# Reshaping a nanobody against the sensor kinase UhpB

The target is UhpB, a sensory histidine kinase from Enterobacteriaceae, and the sequence used here may represent a single domain of it.

Target sequence: MYDSVRRLLGRLRPRQLDDLSLEQAVRSLMREMELESRGIVSHLDWRIDEPTLSEGQRVTLFRVCQEGLNNIVKHANASAVTLQGWQQDDRLMLVIEDDGCGLPPGSGQQGFGLAGMRERVKALGGTLAISCTHGTRVSVSLPLRSHHV

Starting nanobody: EVQLVESGGGLVEAGGSLRLSCVASGLTSSINRMAWFRQVPGQEREFVSHIVVKTGITYYADSVKGRFTISRDNAKNAMYLQMNELKPDDTAVYYCAALTRPTFDTESPSSYDFWGQGTQVTVSS

In silico complex, binder last:
Amino acid sequence: MYDSVRRLLGRLRPRQLDDLSLEQAVRSLMREMELESRGIVSHLDWRIDEPTLSEGQRVTLFRVCQEGLNNIVKHANASAVTLQGWQQDDRLMLVIEDDGCGLPPGSGQQGFGLAGMRERVKALGGTLAISCTHGTRVSVSLPLRSHHV
Amino acid sequence: EVQLVESGGGLVEAGGSLRLSCVASGLTSSINRMAWFRQVPGQEREFVSHIVVKTGITYYADSVKGRFTISRDNAKNAMYLQMNELKPDDTAVYYCAALTRPTFDTESPSSYDFWGQGTQVTVSS
């Protein structure tokens, strides 16, 4: 039963995407995380032409943003975060970066968060990379030419 | 269009300090990142440091980390590079650059749209 419930929840579409564009949903997510009241300066630069996105791409990008922001709030001790989404060379690009302490050593819990998102991104033909040398930089690249999903 | 003007270069003894300035003008509201690069004759431009304009997040090349500090004055549309503990290996022409679009590769010269004329920094041994 528990495993069946987890599979169903993992397949659920974020409710925010029912009524909002992906940009609006990401802005709402940043507001809900209360970044300003936590002393985190934030900026969203969104240059994605959303009608070209498949539903799977919309859901996956939202979940990456959600997980990335959640990690920043919980672990990074950051003072700033930047989210950027754009399209270049028939690819859809997303970057989430902060100036915090990066991911805690031995947290292990990343296997259920960003590692899971890496597999979702890979299933869409993309890549998810994480650099931790100066805070955390999460980079996602997906092919844009996909009416295939 | 964005115009960038550097200043503050000069001759300094090893171990000394210099502060470079870069003033931006034109369509400055479109600037996403401002950066410092440096170049030794016969070599490609090398990334030194950059700052994300809207959030102030800073990045440094390993060779200057801990010795150089990038900062920005929003009111003046100016960027600074405080260079401490200078070494002869820091001798180069230093360029201010601006990037107006998002990109993955923020440390490559090819990603930056606008460049200053450069200012010479010479560190004597």

The site lies mostly on β-strands. It offers a hydrophobic patch formed by the target's Trp86, Met93 and Val95, together with polar and charged residues such as His43, Asp45, Arg47, Gln84, Glu97 and Arg137. All three CDRs of the nanobody reach this surface. Numbering runs sequentially along each chain and follows no antibody scheme.

Every structure and binding outcome here is computed rather than measured. Each variant is built on, and compared with, the best design so far, called the incumbent.

## Variant 1: P102V

P102V is predicted to leave the nanobody binding far less tightly. In the starting design, this CDR3 proline rests against the target's Arg47, Gln84 and Trp86. With valine there is no reliable model of the complex, so the new contacts cannot be read. Valine is similarly small and nonpolar, which suggests that proline's ring shape or its restraint of the backbone matters. The starting design remains the incumbent.

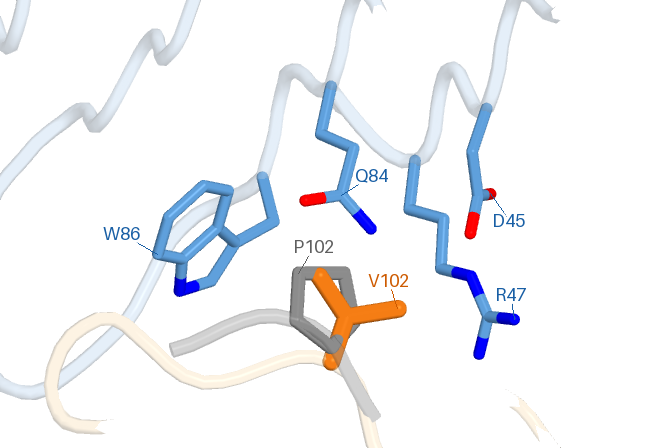
P102V beside the target's Asp45, Arg47, Gln84 and Trp86, with the old side chain gray, the new one orange and target residues blue. Each close-up shows one of several predicted models, with close polar atoms joined by dashes; only those that persist from model to model count as bonds in the text.

## Variant 2: K54R+P102S

Predicted affinity after K54R+P102S stands below the incumbent's. The binder's Lys54, in CDR2, lies against the target's His43, and arginine preserves its charge, whereas serine replaces the CDR3 proline with something polar and more flexible. The variant cannot be placed with confidence. The proline is the natural suspect after variant 1, but the effects are not separated, and both mutations are dropped.

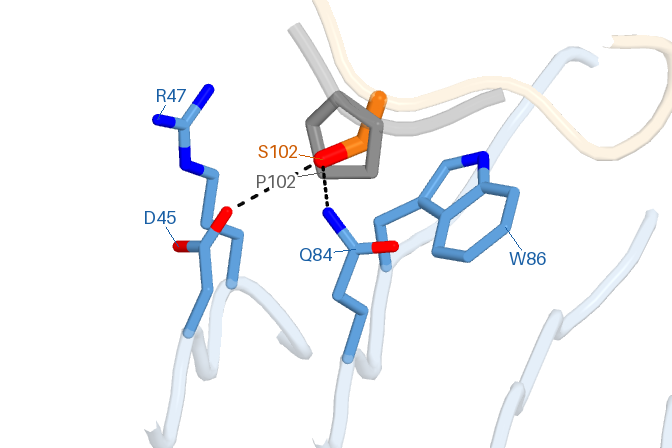
P102S with the target's Asp45, Arg47, Gln84 and Trp86.

## Variant 3: T55S+Y59L

With T55S+Y59L, affinity is expected to stay about where it is. In CDR2, Ser55 keeps the threonine's hydrogen bond to the target's Thr82 but, lacking the methyl group, gives up contact with His43. Leu59 still leans on the target's His134, though it cannot make the tyrosine's hydrogen bond to Glu97. The binder's Arg33 also loses its hydrogen bond to the target's Gln84. These interactions appear dispensable in this setting, but with nothing gained the incumbent stays.

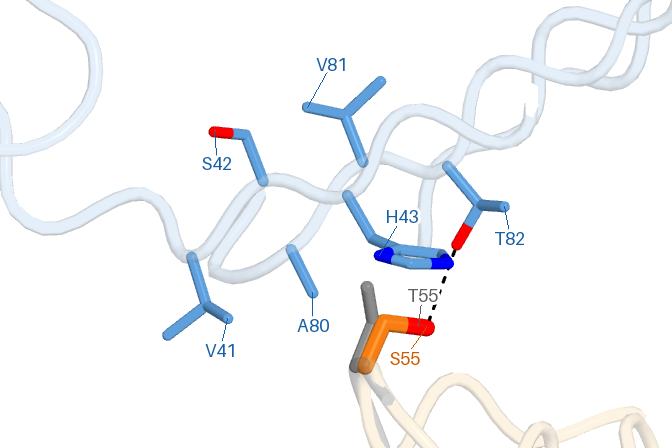
T55S among target residues including Ser42, His43 and Thr82.

## Variant 4: P102L+T103Y

Upon P102L+T103Y, the complex is predicted to form far less readily. Both mutations add bulk to CDR3, where the proline meets the target's Trp86 and Thr103 only grazes Trp86, Gln88 and Arg137. No dependable binding geometry emerges. Losing the proline could be enough to explain this, although the tyrosine may contribute, and neither mutation is kept.

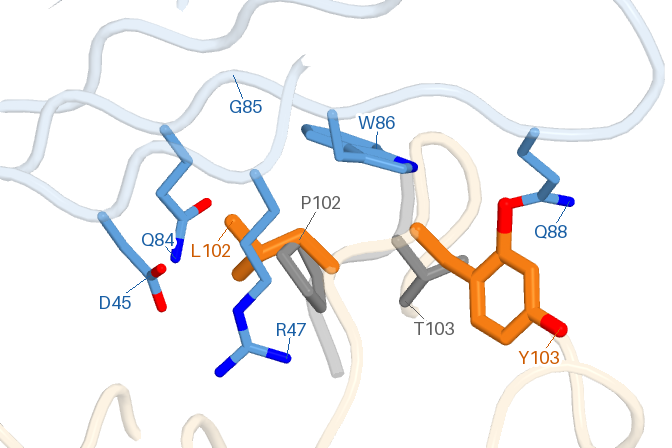
P102L+T103Y near target residues including Arg47, Gln84, Trp86 and Gln88.

## Variant 5: Y59I+P102H

Y59I+P102H leaves the modelled binding weaker. Isoleucine removes the CDR2 hydroxyl that bonds to the target's Glu97, and histidine puts a larger, polar ring where proline fits against Arg47, Gln84 and Trp86. The resulting complex is too uncertain to interpret. Since Tyr59 is replaced without evident cost in variant 3, the proline mutation is the likelier cause. The incumbent is unchanged.

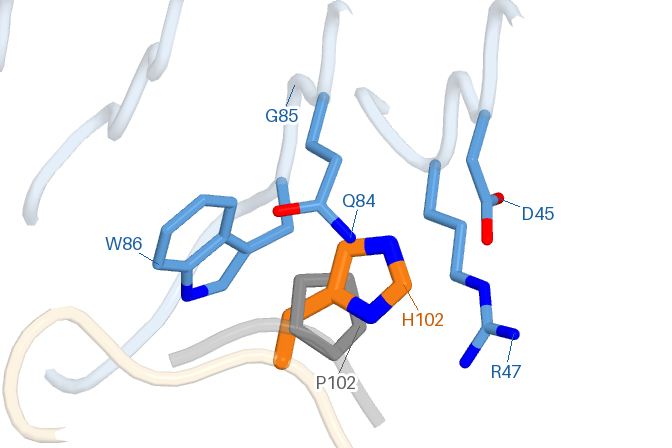
P102H with target residues including Asp45, Arg47, Gln84 and Trp86.

## Variant 6: T58V+T100M

Computed affinity after T58V+T100M rises above that of the incumbent. In CDR2, Val58 only brushes the target's His134, as the threonine does. In CDR3, Thr100 makes a backbone hydrogen bond with the target's Arg47, which dwindles to a glancing contact with methionine. Both mutations make the edge of the interface less polar, but the contacts do not explain the gain, and neither can be credited alone. The pair is carried forward in the new incumbent.

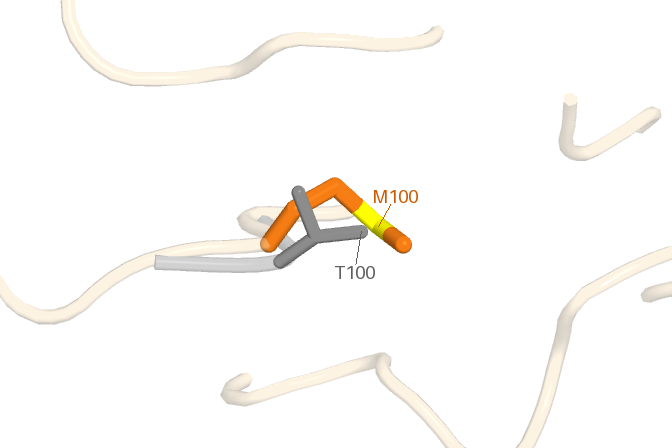
T100M, with no target residue near enough to be drawn.

## Variant 7: T103S+F104R

With T103S+F104R, affinity is expected to fall sharply. The incumbent's Phe104, in CDR3, nestles against the target's Trp86, Met93 and Val95 and the strand from Ser139 to Ser141. Both it and Thr103 make backbone hydrogen bonds with the target's Arg137. The variant has no trustworthy placement, but arginine would bring a positive charge onto a hydrophobic patch near Arg137, plausibly a heavy cost. The serine's share is unknown, and the pair is discarded.

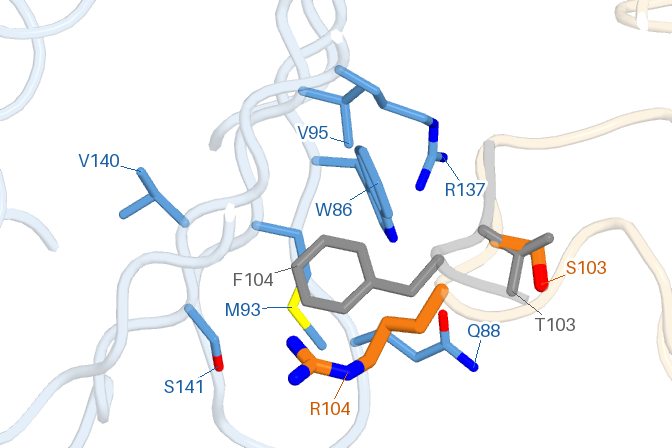
T103S+F104R laid onto the earlier design's pose, with target residues including Trp86, Met93, Val95 and Arg137.

## Variant 8: I57G+T106G

Upon I57G+T106G, the modelled complex forms much less readily. The binder's Ile57, in CDR2, lies across the target's Ala80, Val81 and the stretch from Glu97 to Asp99, while Thr106 in CDR3 hardly reaches Arg137. Glycine removes both side chains and loosens both loops, and no convincing arrangement is found. The lost isoleucine packing looks the more serious change, though it is not isolated here. The incumbent stays.

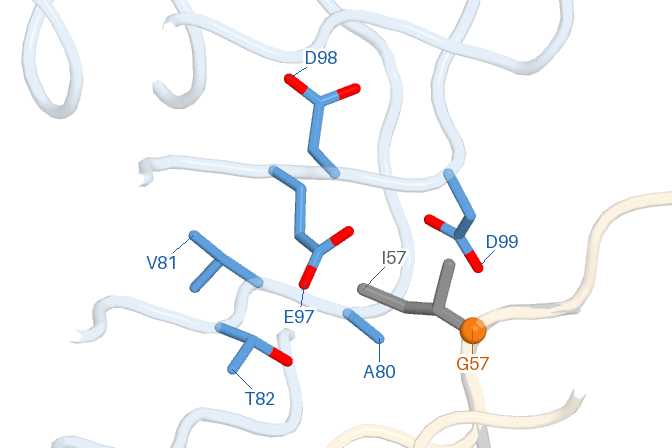
I57G superposed on the earlier design's pose, with target residues including Ala80, Val81, Glu97 and Asp99.

## Variant 9: R33S+F104Y

R33S+F104Y is predicted to leave the nanobody holding the target far less tightly. The binder's Arg33, in CDR1, forms a salt bridge with the target's Glu97 and a hydrogen bond to Gln84, despite lying near the like charge of Arg137. Serine is uncharged and probably too short to reach these partners, while tyrosine adds a hydroxyl to the ring on the hydrophobic patch. Either could hurt, and the structure is too uncertain to decide. Neither is retained.

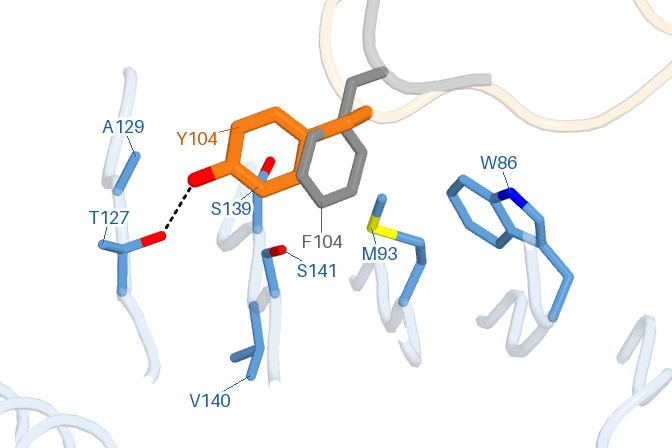
F104Y with target residues including Trp86, Met93, Ser139 and Ser141.

## Variant 10: I57N+Y59L

Predicted affinity after I57N+Y59L stands far below the incumbent's. Asparagine is close to isoleucine in size, but offers a polar amide to the target surface around Ala80 and Val81. Leucine removes the tyrosine that both packs against and hydrogen bonds to the target's Glu97. The new contacts cannot be assigned reliably. Because Y59L is tolerated in variant 3, albeit in another background, suspicion falls mainly on I57N. The incumbent is kept.

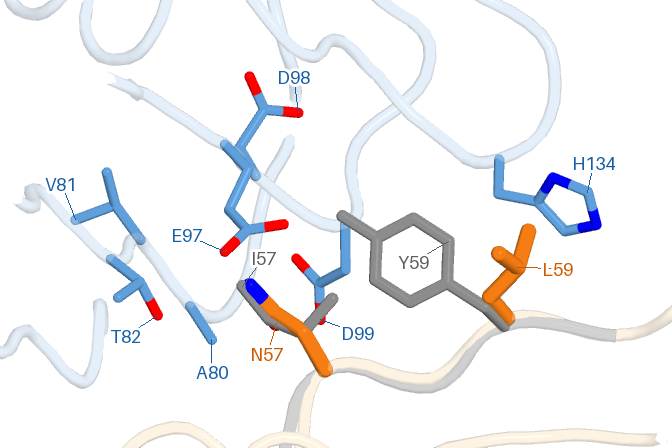
I57N+Y59L laid onto the earlier design's pose, with target residues including Ala80, Val81, Glu97 and His134.

## Variant 11: K54H

With K54H, affinity is expected to increase. This CDR2 position sits against the target's His43 both before and after the mutation, so the gain comes without a new partner. A compact imidazole may pair with the target's ring better than a flexible, charged lysine does, though that is an inference. His54 joins Val58 and Met100 in the incumbent.

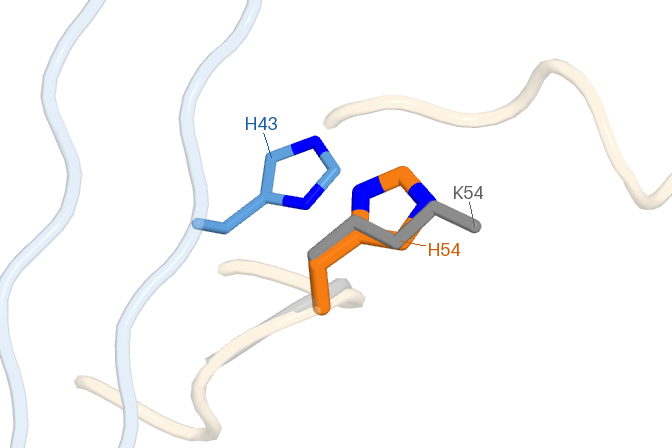
K54H next to the target's His43.

## Variant 12: T103F

Upon T103F, the complex is predicted to form about as readily as before. The threonine's backbone hydrogen bond with the target's Arg137 gives way to phenylalanine packing against Gln88. Its CDR3 neighbours adjust too: Pro102 gains contact with the target's Asp45 and a backbone hydrogen bond with Trp86, while Phe104 loses touch with Val95 and Ser141. Gains and losses appear to cancel, and Thr103 stays.

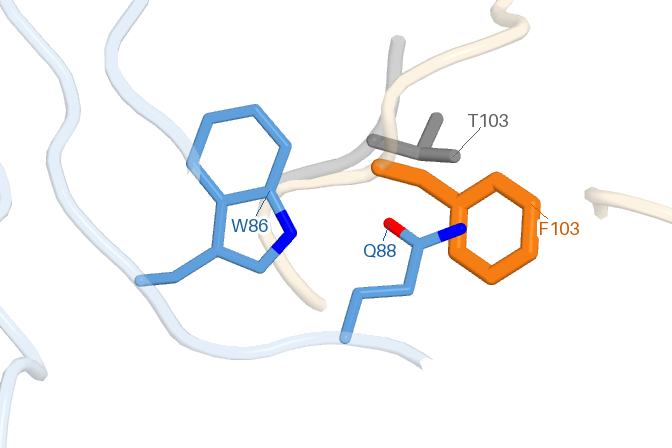
T103F with the target's Trp86 and Gln88.

## Variant 13: R101E

R101E leaves the modelled binding about as tight as the incumbent's. The binder's Arg101, in CDR3, makes only marginal contact with the target's Arg47, and glutamate turns this into a salt bridge. That looks attractive, but an ion pair at the rim of an interface often repays little more than the cost of taking its charges out of water, which may be the case here. The mutation is not adopted.

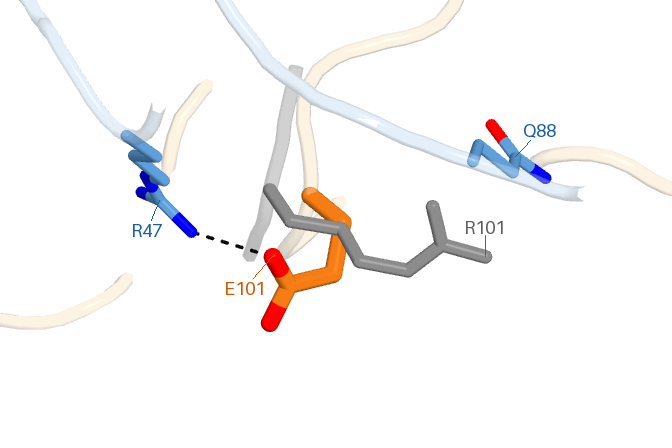
R101E with the target's Arg47 and Gln88.

## Variant 14: N32L

Computed affinity after N32L stands above the incumbent's. In CDR1, Asn32 hydrogen bonds to the target's Asp45 and Gln84, whereas leucine merely skims Asp45, Arg47 and Gln84. The binder's Pro102 also stops packing against Gln84. The contacts therefore do not account for the improvement, though the asparagine's bonds may be worth little in competition with water. Leu32 is carried forward.

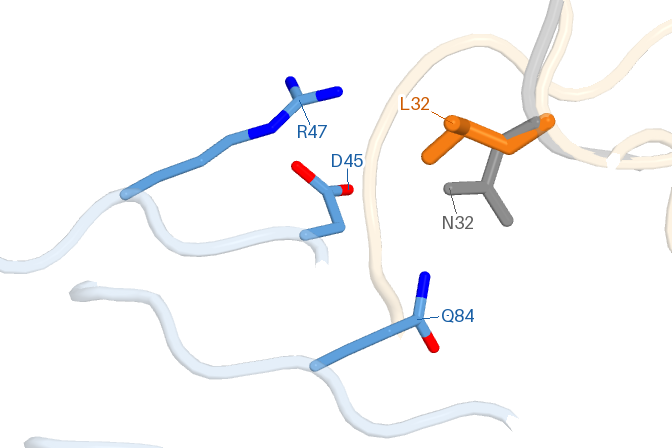
N32L beside the target's Asp45, Arg47 and Gln84.

## Variant 15: F104Y

With F104Y alone, affinity is expected to decrease. Tyrosine keeps the backbone hydrogen bond with the target's Arg137 and still meets Met93 and Ser139, but loses the phenylalanine's packing against Trp86, Val95 and Ser141. The ring presumably shifts to find room or solvent for its hydroxyl. The drop is smaller than in variant 9, hinting that R33S adds a cost there, although the backgrounds differ. Phe104 is retained.

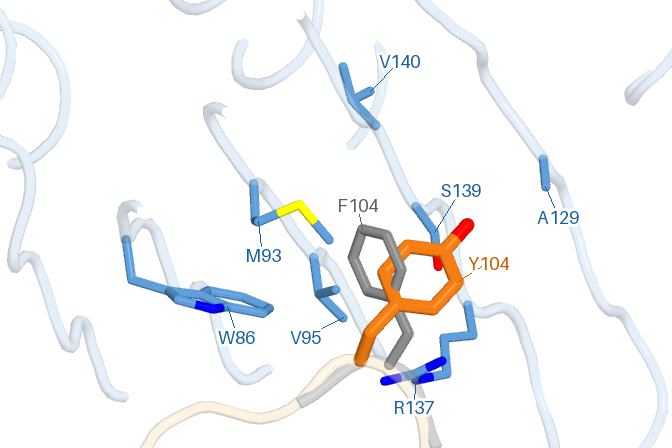
F104Y among target residues including Trp86, Met93, Val95, Arg137 and Ser139.

## Variant 16: P102G

Upon P102G, the complex is predicted to form far less readily. The incumbent's proline presses against the target's Arg47 and Trp86, while glycine makes only faint contact with Gln84, Trp86 and Gln88. The binder's Met100 picks up a backbone hydrogen bond with Arg47, which does not compensate. Taken with valine's result, this suggests that proline supplies both a close fit and a preorganized CDR3. The incumbent stands.

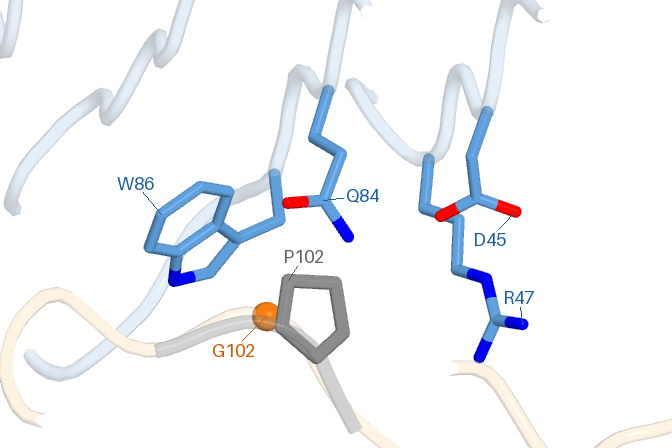
P102G with the target's Asp45, Arg47, Gln84 and Trp86.

## Variant 17: V52A+I57E

V52A+I57E is predicted to leave binding much weaker. In CDR2, Val52 scarcely meets the target's Thr82 and Glu97, but Ile57 lies directly against Glu97, Asp98 and Asp99 as well as Ala80 and Val81. No reliable complex is obtained. Glutamate would trade nonpolar packing for a negative charge beside an acidic stretch, a likely penalty, though alanine could also weaken the loop's support. Both mutations are rejected.

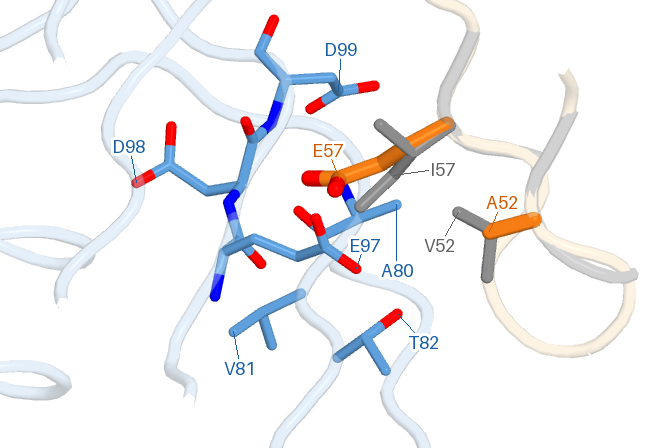
V52A+I57E superposed on the earlier design's pose, with target residues including Thr82, Glu97, Asp98 and Asp99.

## The resulting design

The best design is variant 14, which carries N32L+K54H+T58V+T100M. Its predicted binding is far better than the starting nanobody's, and its interface is modelled with confidence.

Final nanobody: EVQLVESGGGLVEAGGSLRLSCVASGLTSSILRMAWFRQVPGQEREFVSHIVVHTGIVYYADSVKGRFTISRDNAKNAMYLQMNELKPDDTAVYYCAALMRPTFDTESPSSYDFWGQGTQVTVSS

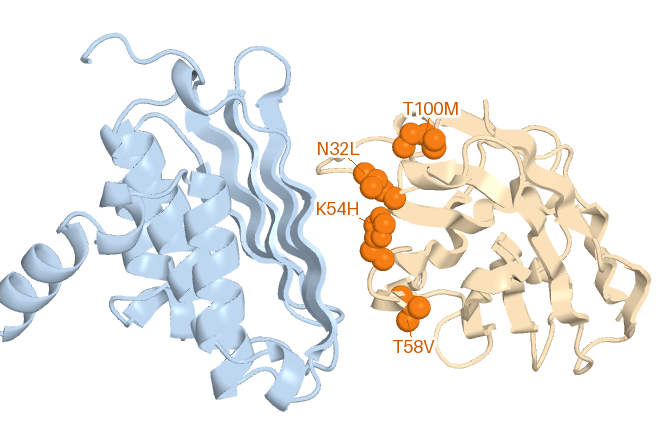
The whole final complex, with the target pale blue, the binder pale orange and the side chains that differ from the start as orange spheres.

## What this target wants from a binder

The predictions favor an interface built around the binder's Pro102, Phe104 and Ile57. Position 102 calls for proline against the target's Arg47 and Trp86, and position 104 for a nonpolar aromatic ring on Trp86, Met93 and Val95. Single mutations support both preferences. Position 57 appears to need an aliphatic side chain by the target's Ala80 and Val81, although that evidence comes only from paired mutations.

Polar contacts surround these anchors. The binder's Arg33 pairs with the target's Glu97 and Gln84 and is probably worth keeping. The binder's Thr55, Tyr59 and Thr103 hydrogen bond to the target's Thr82, Glu97 and Arg137 respectively, the last through the backbone, yet each is replaced in some variant with little predicted change. The computed gains come from the periphery: histidine at 54 against the target's His43, leucine at 32, and valine at 58 together with methionine at 100.

The predictions argue against replacing Pro102, adding a hydroxyl or positive charge at 104, and putting glycine or a polar or acidic side chain at 57. They also caution against judging a design by its polar contacts alone, since a new salt bridge at 101 brings no clear predicted benefit, while giving up the hydrogen bonds at 32 accompanies a gain.